Client: How does a binder hold a site made largely of beta strands, where backbone groups need hydrogen-bond partners and greasy side chains lie among polar ones? My target is a blue (type 1) copper domain-containing protein from Castellaniella sp.

Target: MKIAQHEDVGALFSVSTSVGGPGSVDQGQKSTAILNLTPGQYVVICIVPGADDMPHYKMGMLAPLTVSQATQEGKPPAASVTVDLVDFSFTNLPRQVKAGKHVWKVVDTGKQLHEIILNRIAPGMSFAQIEKILTAAPPDSTSPHAGPPPFVGMAGIAPLNPGETNWAVLDLKPGDYFAICFVPDIKTGKPHFELGMIMPFTVKPGKA

Starting minibinder: LRRPRPNEAAVYVFRAAAPDLDLPDLRDGQPLAAPYADGGLVVAVVEFDPRDPRRVRVTVGPPTEEDRRRLAR

In silico complex, binder last:
Amino acid sequence: MKIAQHEDVGALFSVSTSVGGPGSVDQGQKSTAILNLTPGQYVVICIVPGADDMPHYKMGMLAPLTVSQATQEGKPPAASVTVDLVDFSFTNLPRQVKAGKHVWKVVDTGKQLHEIILNRIAPGMSFAQIEKILTAAPPDSTSPHAGPPPFVGMAGIAPLNPGETNWAVLDLKPGDYFAICFVPDIKTGKPHFELGMIMPFTVKPGKA
Amino acid sequence: LRRPRPNEAAVYVFRAAAPDLDLPDLRDGQPLAAPYADGGLVVAVVEFDPRDPRRVRVTVGPPTEEDRRRLAR
């Protein structure tokens, strides 16, 4: 009843098991995840904040999802990479990947809630410049950034609890990217990327 | 959790812990197509509407036949 404010979504994380979903994406993007859910009752929540943070958190979508016992067993998808989300890094994330279609198996093997959000870095920007932007004071809502965005969130896996597995279905274009976790640390409140959970990778042309 | 940026779509899937959990009445929420999953595999997609960049489509359901062919690779 009372997920009317953005803090109410935070309360769901404390009283429910997070099982993943497609990683958050910026405007114009599409993210696809595969989940393998046990029978039971689930809730899907989508939130799109407007330019004004506070009023638009209440304008999300929410729907129940019922998962029944299988009448035909589904097989987990084949994955080219298994990425482990640990406290606080991305284990086995490749530093170089061929462009094109991939399925990454993503497993939370740490002790905390984690996510992996994939971002394509704008041409002309370096990862060092991205790190500087991310570690600066939070953007002031009264000081919009000039010029094109420095990166675009475009794929990944939404927050999931330890032991949960999702599969990210990817179609990667050549370029420079980074993976990041924004989940706050339960001990310090700092986002996990400030504790080291951020990693650049390069997507190379996939043709021989 | 950090607040999503403006025009960022965030999707969260939760396993319900309490059978009497009240669902919020979300003003902008059009109901998802009443999703049904058989066999546990669920494909979840978040996508901005190509004709209206402020609208988000979320699709949740069992794999389609095309999905199964792609995943069997």

Consultant: All structures and binding effects here are computed, not measured. The starting binder threads its first strand, residues 8 to 15, between target segments around V19 and I45. Each variant is compared with the parent, the best design so far, and swap positions always refer to the binder.

Client: How does binding shift with E to L at position 8, L to F at 41 and A to E at 44?

Consultant: It is predicted to barely shift, so the parent stays. In a different pose, L8 trades a hydrogen bond to target S24 for packing on V25 and V48, and escapes repulsion from D26. F41 reaches target M61, while E44 loses the backbone bond to A33. Gains and losses may cancel.

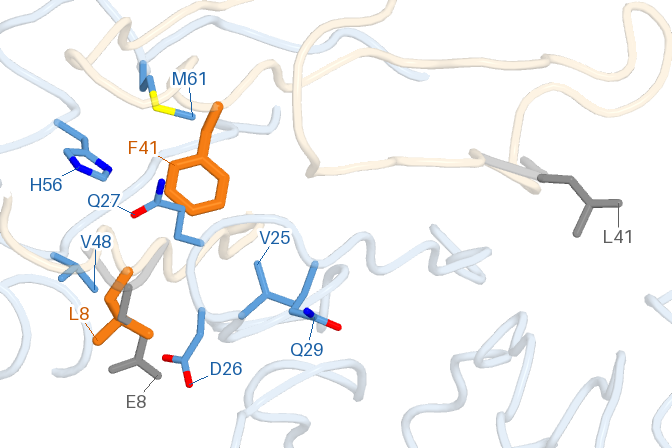
Swaps E to L at 8 and L to F at 41 near target V25, D26 and M61, with old side chains gray, new ones orange and target residues blue. Throughout, dashed lines are the polar contacts of just the one model drawn; some don't hold up in repeat predictions, and the text doesn't count them.

Client: How would you classify R to I at position 2, R to N at 15, A to D at 16 and L to F at 26?

Consultant: Strongly affinity-reducing, by prediction. N15 loses arginine's salt bridge to target E164 and hydrogen bond to Y42. D16 stops packing on target Q41, and I2 only grazes F182, although F26 adds contact with A63. No single swap can be blamed.

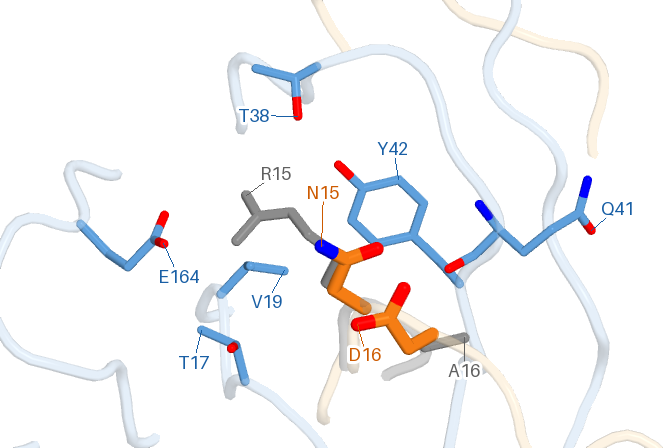
Swaps R to N at 15 and A to D at 16 near target Q41, Y42 and E164.

Client: Would R to N at position 2, V to A at 11 and L to E at 26 strengthen the grip?

Consultant: No, modelled binding stays roughly where it was. N2 hardly reaches target F182, A11 keeps P22 but loses C46, and E26 moves from M61 and L62 to P64. The lost contacts seem dispensable here.

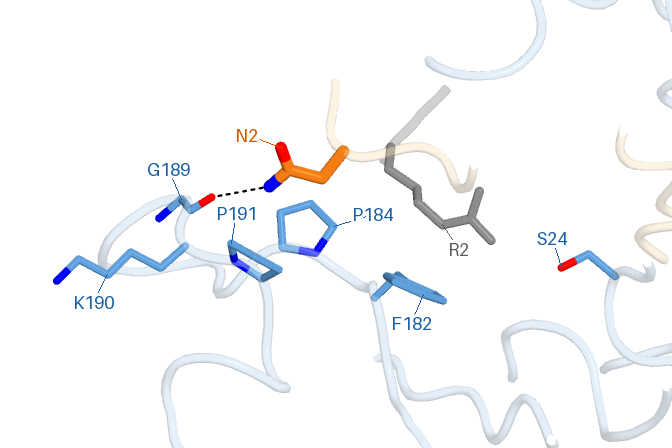
The R to N swap at 2 near target F182 and P184.

Client: Suppose I swap A to R at position 10, G to A at 39, V to I at 42 and V to E at 60. Is the binder poorer?

Consultant: Yes, it is predicted to be much poorer. R10 adds a hydrogen bond to target Y57, A39 gains P39 and S68, and I42 keeps valine's contacts. E60, however, abandons target V44 and L65. A carboxylate plausibly suits that greasy patch badly, though its effect is not isolated.

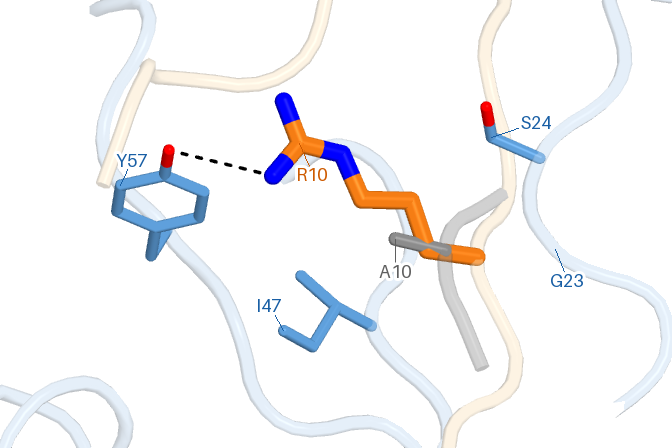
The A to R swap at 10 near target S24, I47 and Y57.

Client: Which way does binding move with V to A at position 42, V to S at 46 and V to A at 56?

Consultant: Downward, in the prediction, and the pose shifts. Positions 42 and 46 lose backbone bonds to target L35 and S31, and 56 loses its packing on V48. Valine favors strands and fills hydrophobic gaps, so these smaller residues may weaken both pairing and packing.

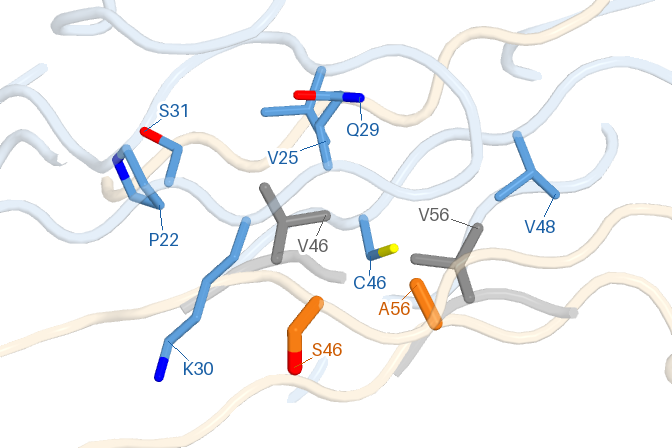
Swaps V to S at 46 and V to A at 56 near target P22, V25 and V48.

Client: What class fits L to M at position 1, P to F at 4 and L to P at 26?

Consultant: Predicted affinity-enhancing, making this the new parent. M1 loses leucine's contacts with target F13 and V183. F4 moves from target Y57 to H6 and I47, and P26 from M61 and L62 to A63 and P64. Binder V11 also gains a backbone bond to target G23. The aromatic packing and extra pairing may both help.

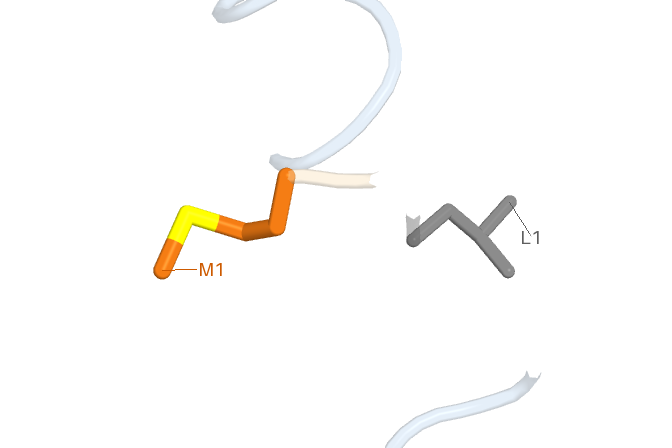
The L to M swap at 1, with the old binder laid onto the new pose and no target residue near enough to draw.

Client: Do F to M at position 4, L to F at 32 and G to L at 39 tighten the hold?

Consultant: No, the computed hold is about the same. As the pose shifts, M4 packs on target P49 instead of H6 and I47, F32 adds M61 to A63, and L39 finds no lasting partner. One set of greasy contacts seems to replace another.

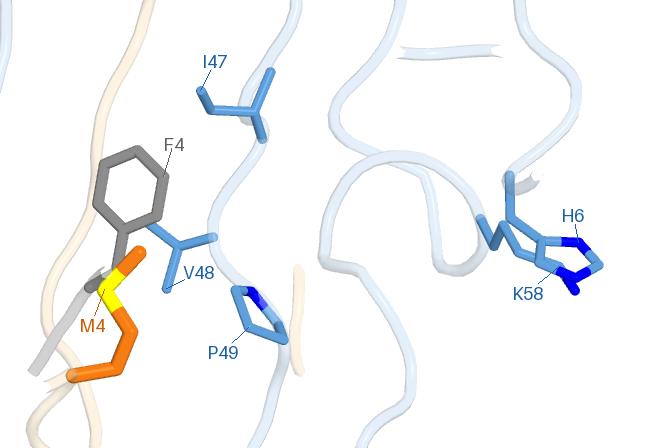
The F to M swap at 4 near target H6, I47 and P49.

Client: Given V to A at position 11, L to A at 23, L to I at 32 and Y to F at 36, would binding suffer?

Consultant: No, it is expected to improve, and this becomes the parent. I32 extends from target A63 onto V44 and M61, while F36, lacking tyrosine's hydroxyl, settles on Q27 and V48. A11 keeps only target P22, and position 23 remains peripheral. The pose shifts, with binder V56 and V58 now pairing with target L35 and A33. Better hydrophobic fit may explain the gain, but the earlier variant containing A11 brought none.

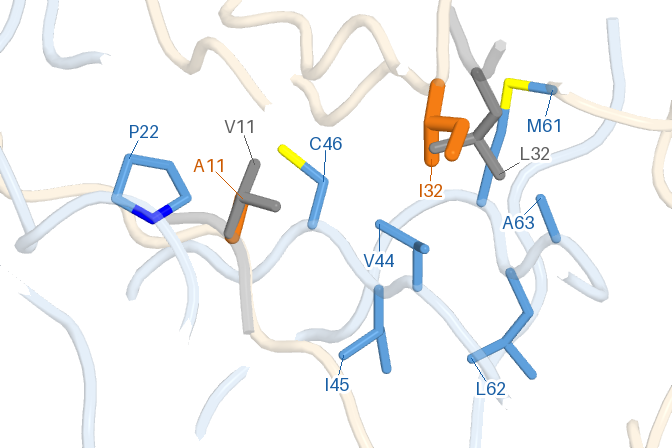
Swaps V to A at 11 and L to I at 32 near target P22, V44, M61 and A63.

Client: How does binding respond to Y to D at position 12, I to P at 32 and V to I at 58?

Consultant: It is predicted to fall sharply, with a different pose. D12 loses tyrosine's packing on target F13, I47, A158 and P159, and the backbone bond to I45. P32 leaves target V44, M61 and A63, and I58 no longer pairs with A33. Aspartate cannot replace a ring's surface, and proline lacks a backbone NH, so either could disrupt its strand.

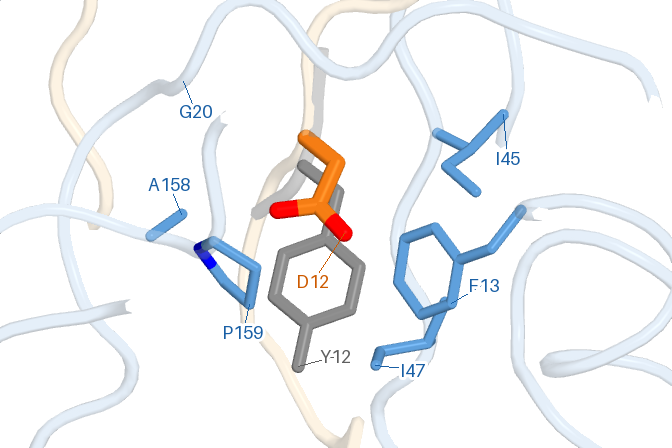
The Y to D swap at 12 near target F13, I47 and P159.

Client: Where would you place F to H at position 14, D to R at 52 and V to G at 56?

Consultant: Among the strongly affinity-reducing variants, as modelled. H14 keeps most of phenylalanine's contacts and adds hydrogen bonds to target S16 and S18. R52 loses target G74, and G56 loses L35 and L37 as the pose shifts. Flexible glycine may destabilize that strand, and the added polar bonds evidently do not compensate.

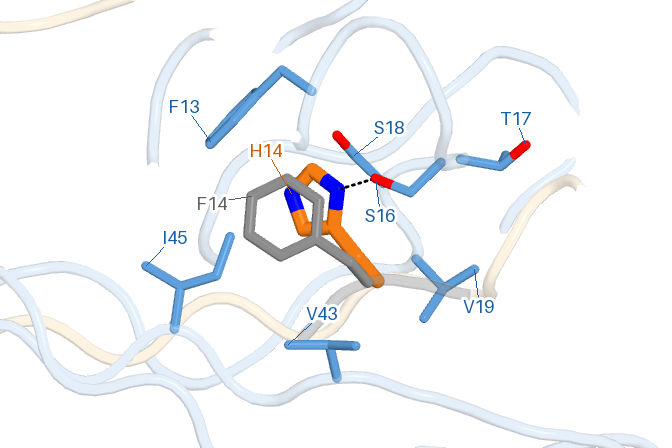
The F to H swap at 14 near target F13, S16, S18 and I45.

Client: Would R to I at position 2, P to V at 24 and R to N at 57 give a firmer grip?

Consultant: No, the predicted grip weakens and the pose changes. In this parent, R2 forms a salt bridge with target E115 and a hydrogen bond to S24. I2 can make neither and packs on F13 and V183. V24 trades target M61 for L62, and N57 loses T32 and I34. Any of these could contribute.

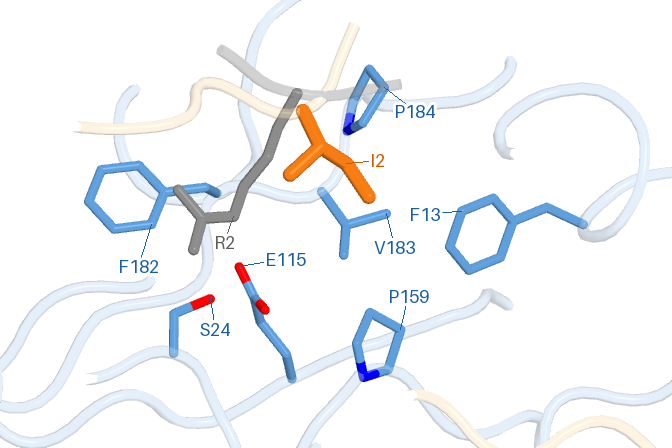
The R to I swap at 2 near target F13, S24 and E115.

Client: Suppose it has N to T at position 7, E to K at 8 and R to I at 54. Does it bind less well?

Consultant: No, about as well as before, computationally. K8 gains a salt bridge to target D26, but binder R5 loses its own, and R2 loses E115. T7 drops the backbone bond to target Q27, while I54 gives up the E73 salt bridge but still pairs with L37. These charge pairs appear negotiable.

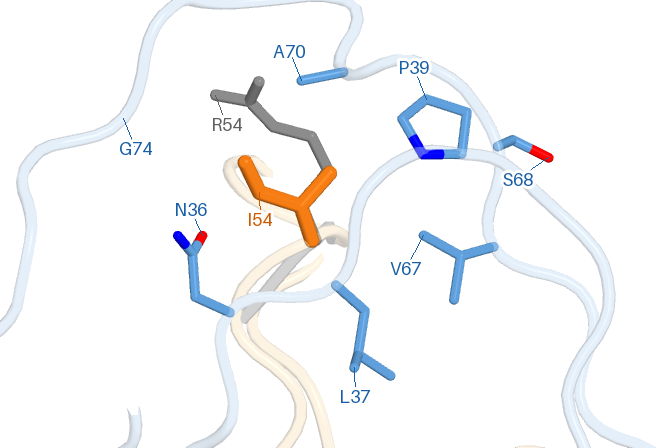
The R to I swap at 54 near target L37, V67 and A70.

Client: What shift follows A to N at position 18, F to R at 48 and A to R at 72?

Consultant: A predicted upward one, so these swaps carry forward. Positions 18 and 72 have no stable target contact before or after, and R48 largely gives up phenylalanine's packing on target L65. Elsewhere, binder D25 gains hydrogen bonding to target T66, and L21 packs on V43. The swaps' own contacts do not explain the improvement.

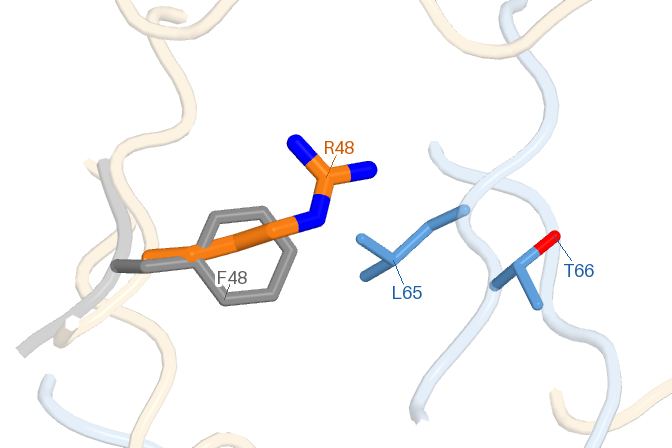
The F to R swap at 48 near target L65 and T66.

Client: How do you classify A to V at position 10, D to G at 25 and R to Y at 55?

Consultant: Neutral, by prediction. V10 packs on target I47 and P49 instead of S24. Y55 spreads onto target G74 through P77 but loses the hydrogen bond to N36, and G25 loses those to T66. Extra packing may offset the missing polar bonds.

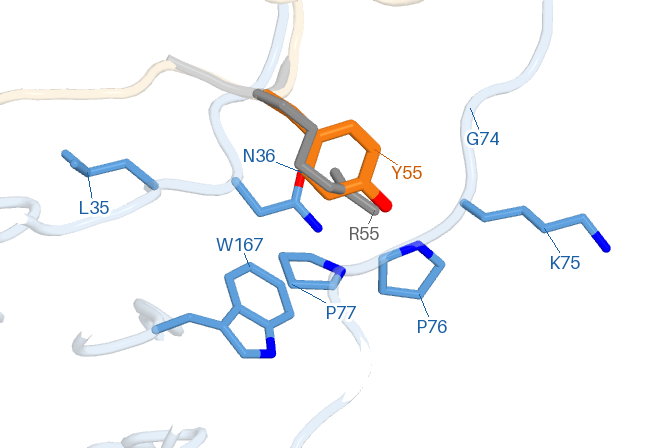
The R to Y swap at 55 near target N36, P76, P77 and W167.

Client: Would P to S at position 6, F to W at 14 and R to E at 15 strengthen binding?

Consultant: No, expected binding is little changed. Position 6 stays marginal, while W14 keeps aromatic packing and adds target I47 and a hydrogen bond to S18. E15 loses hydrogen bonds to target T38, P39 and Y42 but retains backbone pairing with T17, suggesting arginine is not essential.

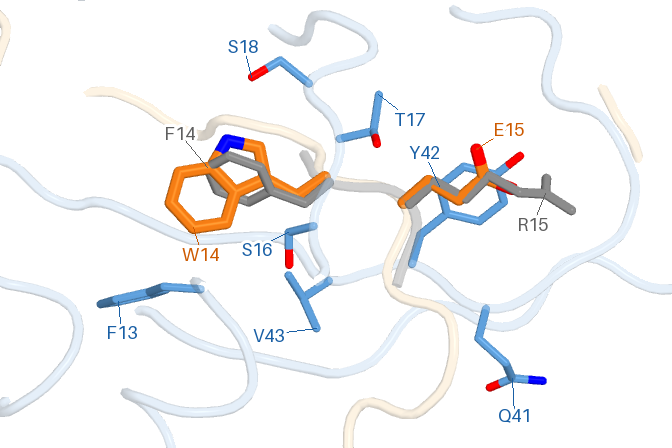
Swaps F to W at 14 and R to E at 15 near target S18, T17 and Y42.

Client: Which design comes out best, and what does this target want?

Consultant: The parent that gained N18, R48 and R72, which also carries M1, F4, P26, A11, A23, I32 and F36. It is predicted to bind far better than the start, with a confidently modelled interface.

Final sequence: MRRFRPNEAAAYVFRAANPDLDAPDPRDGQPIAAPFADGGLVVAVVERDPRDPRRVRVTVGPPTEEDRRRLRR

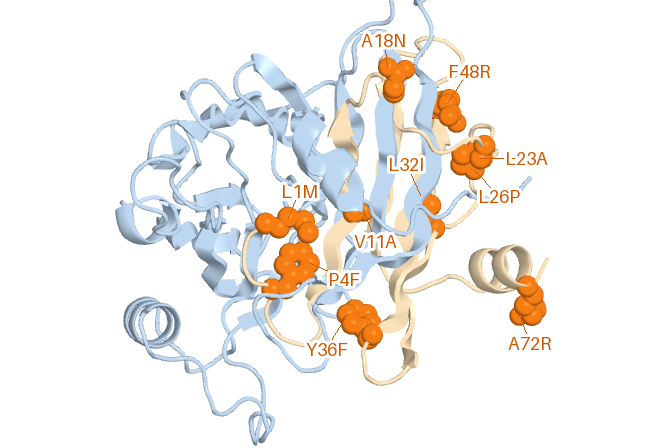
The final complex, with the target pale blue, the binder pale orange and side chains that differ from the start as orange spheres.

Consultant: The predictions favor backbone pairing supported by hydrophobic packing. Binder residues 9 to 16 pair with target segments around V19 and I45, with aromatics at 12 and 14 covering target I47, P159, F13 and I45. Valines at 56, 58 and 60 pair with target L35, A33 and S31. Greasy side chains suit position 32, against target V44 and M61, and positions 4 and 36, near V48. Polar contacts at 8, 15, 25 and 54 look more adaptable.

Since swaps came in groups, the cautions are inferences. The predictions favor avoiding acidic residues at 12 and 60, proline at 32, smaller residues at 56 and isoleucine at 2.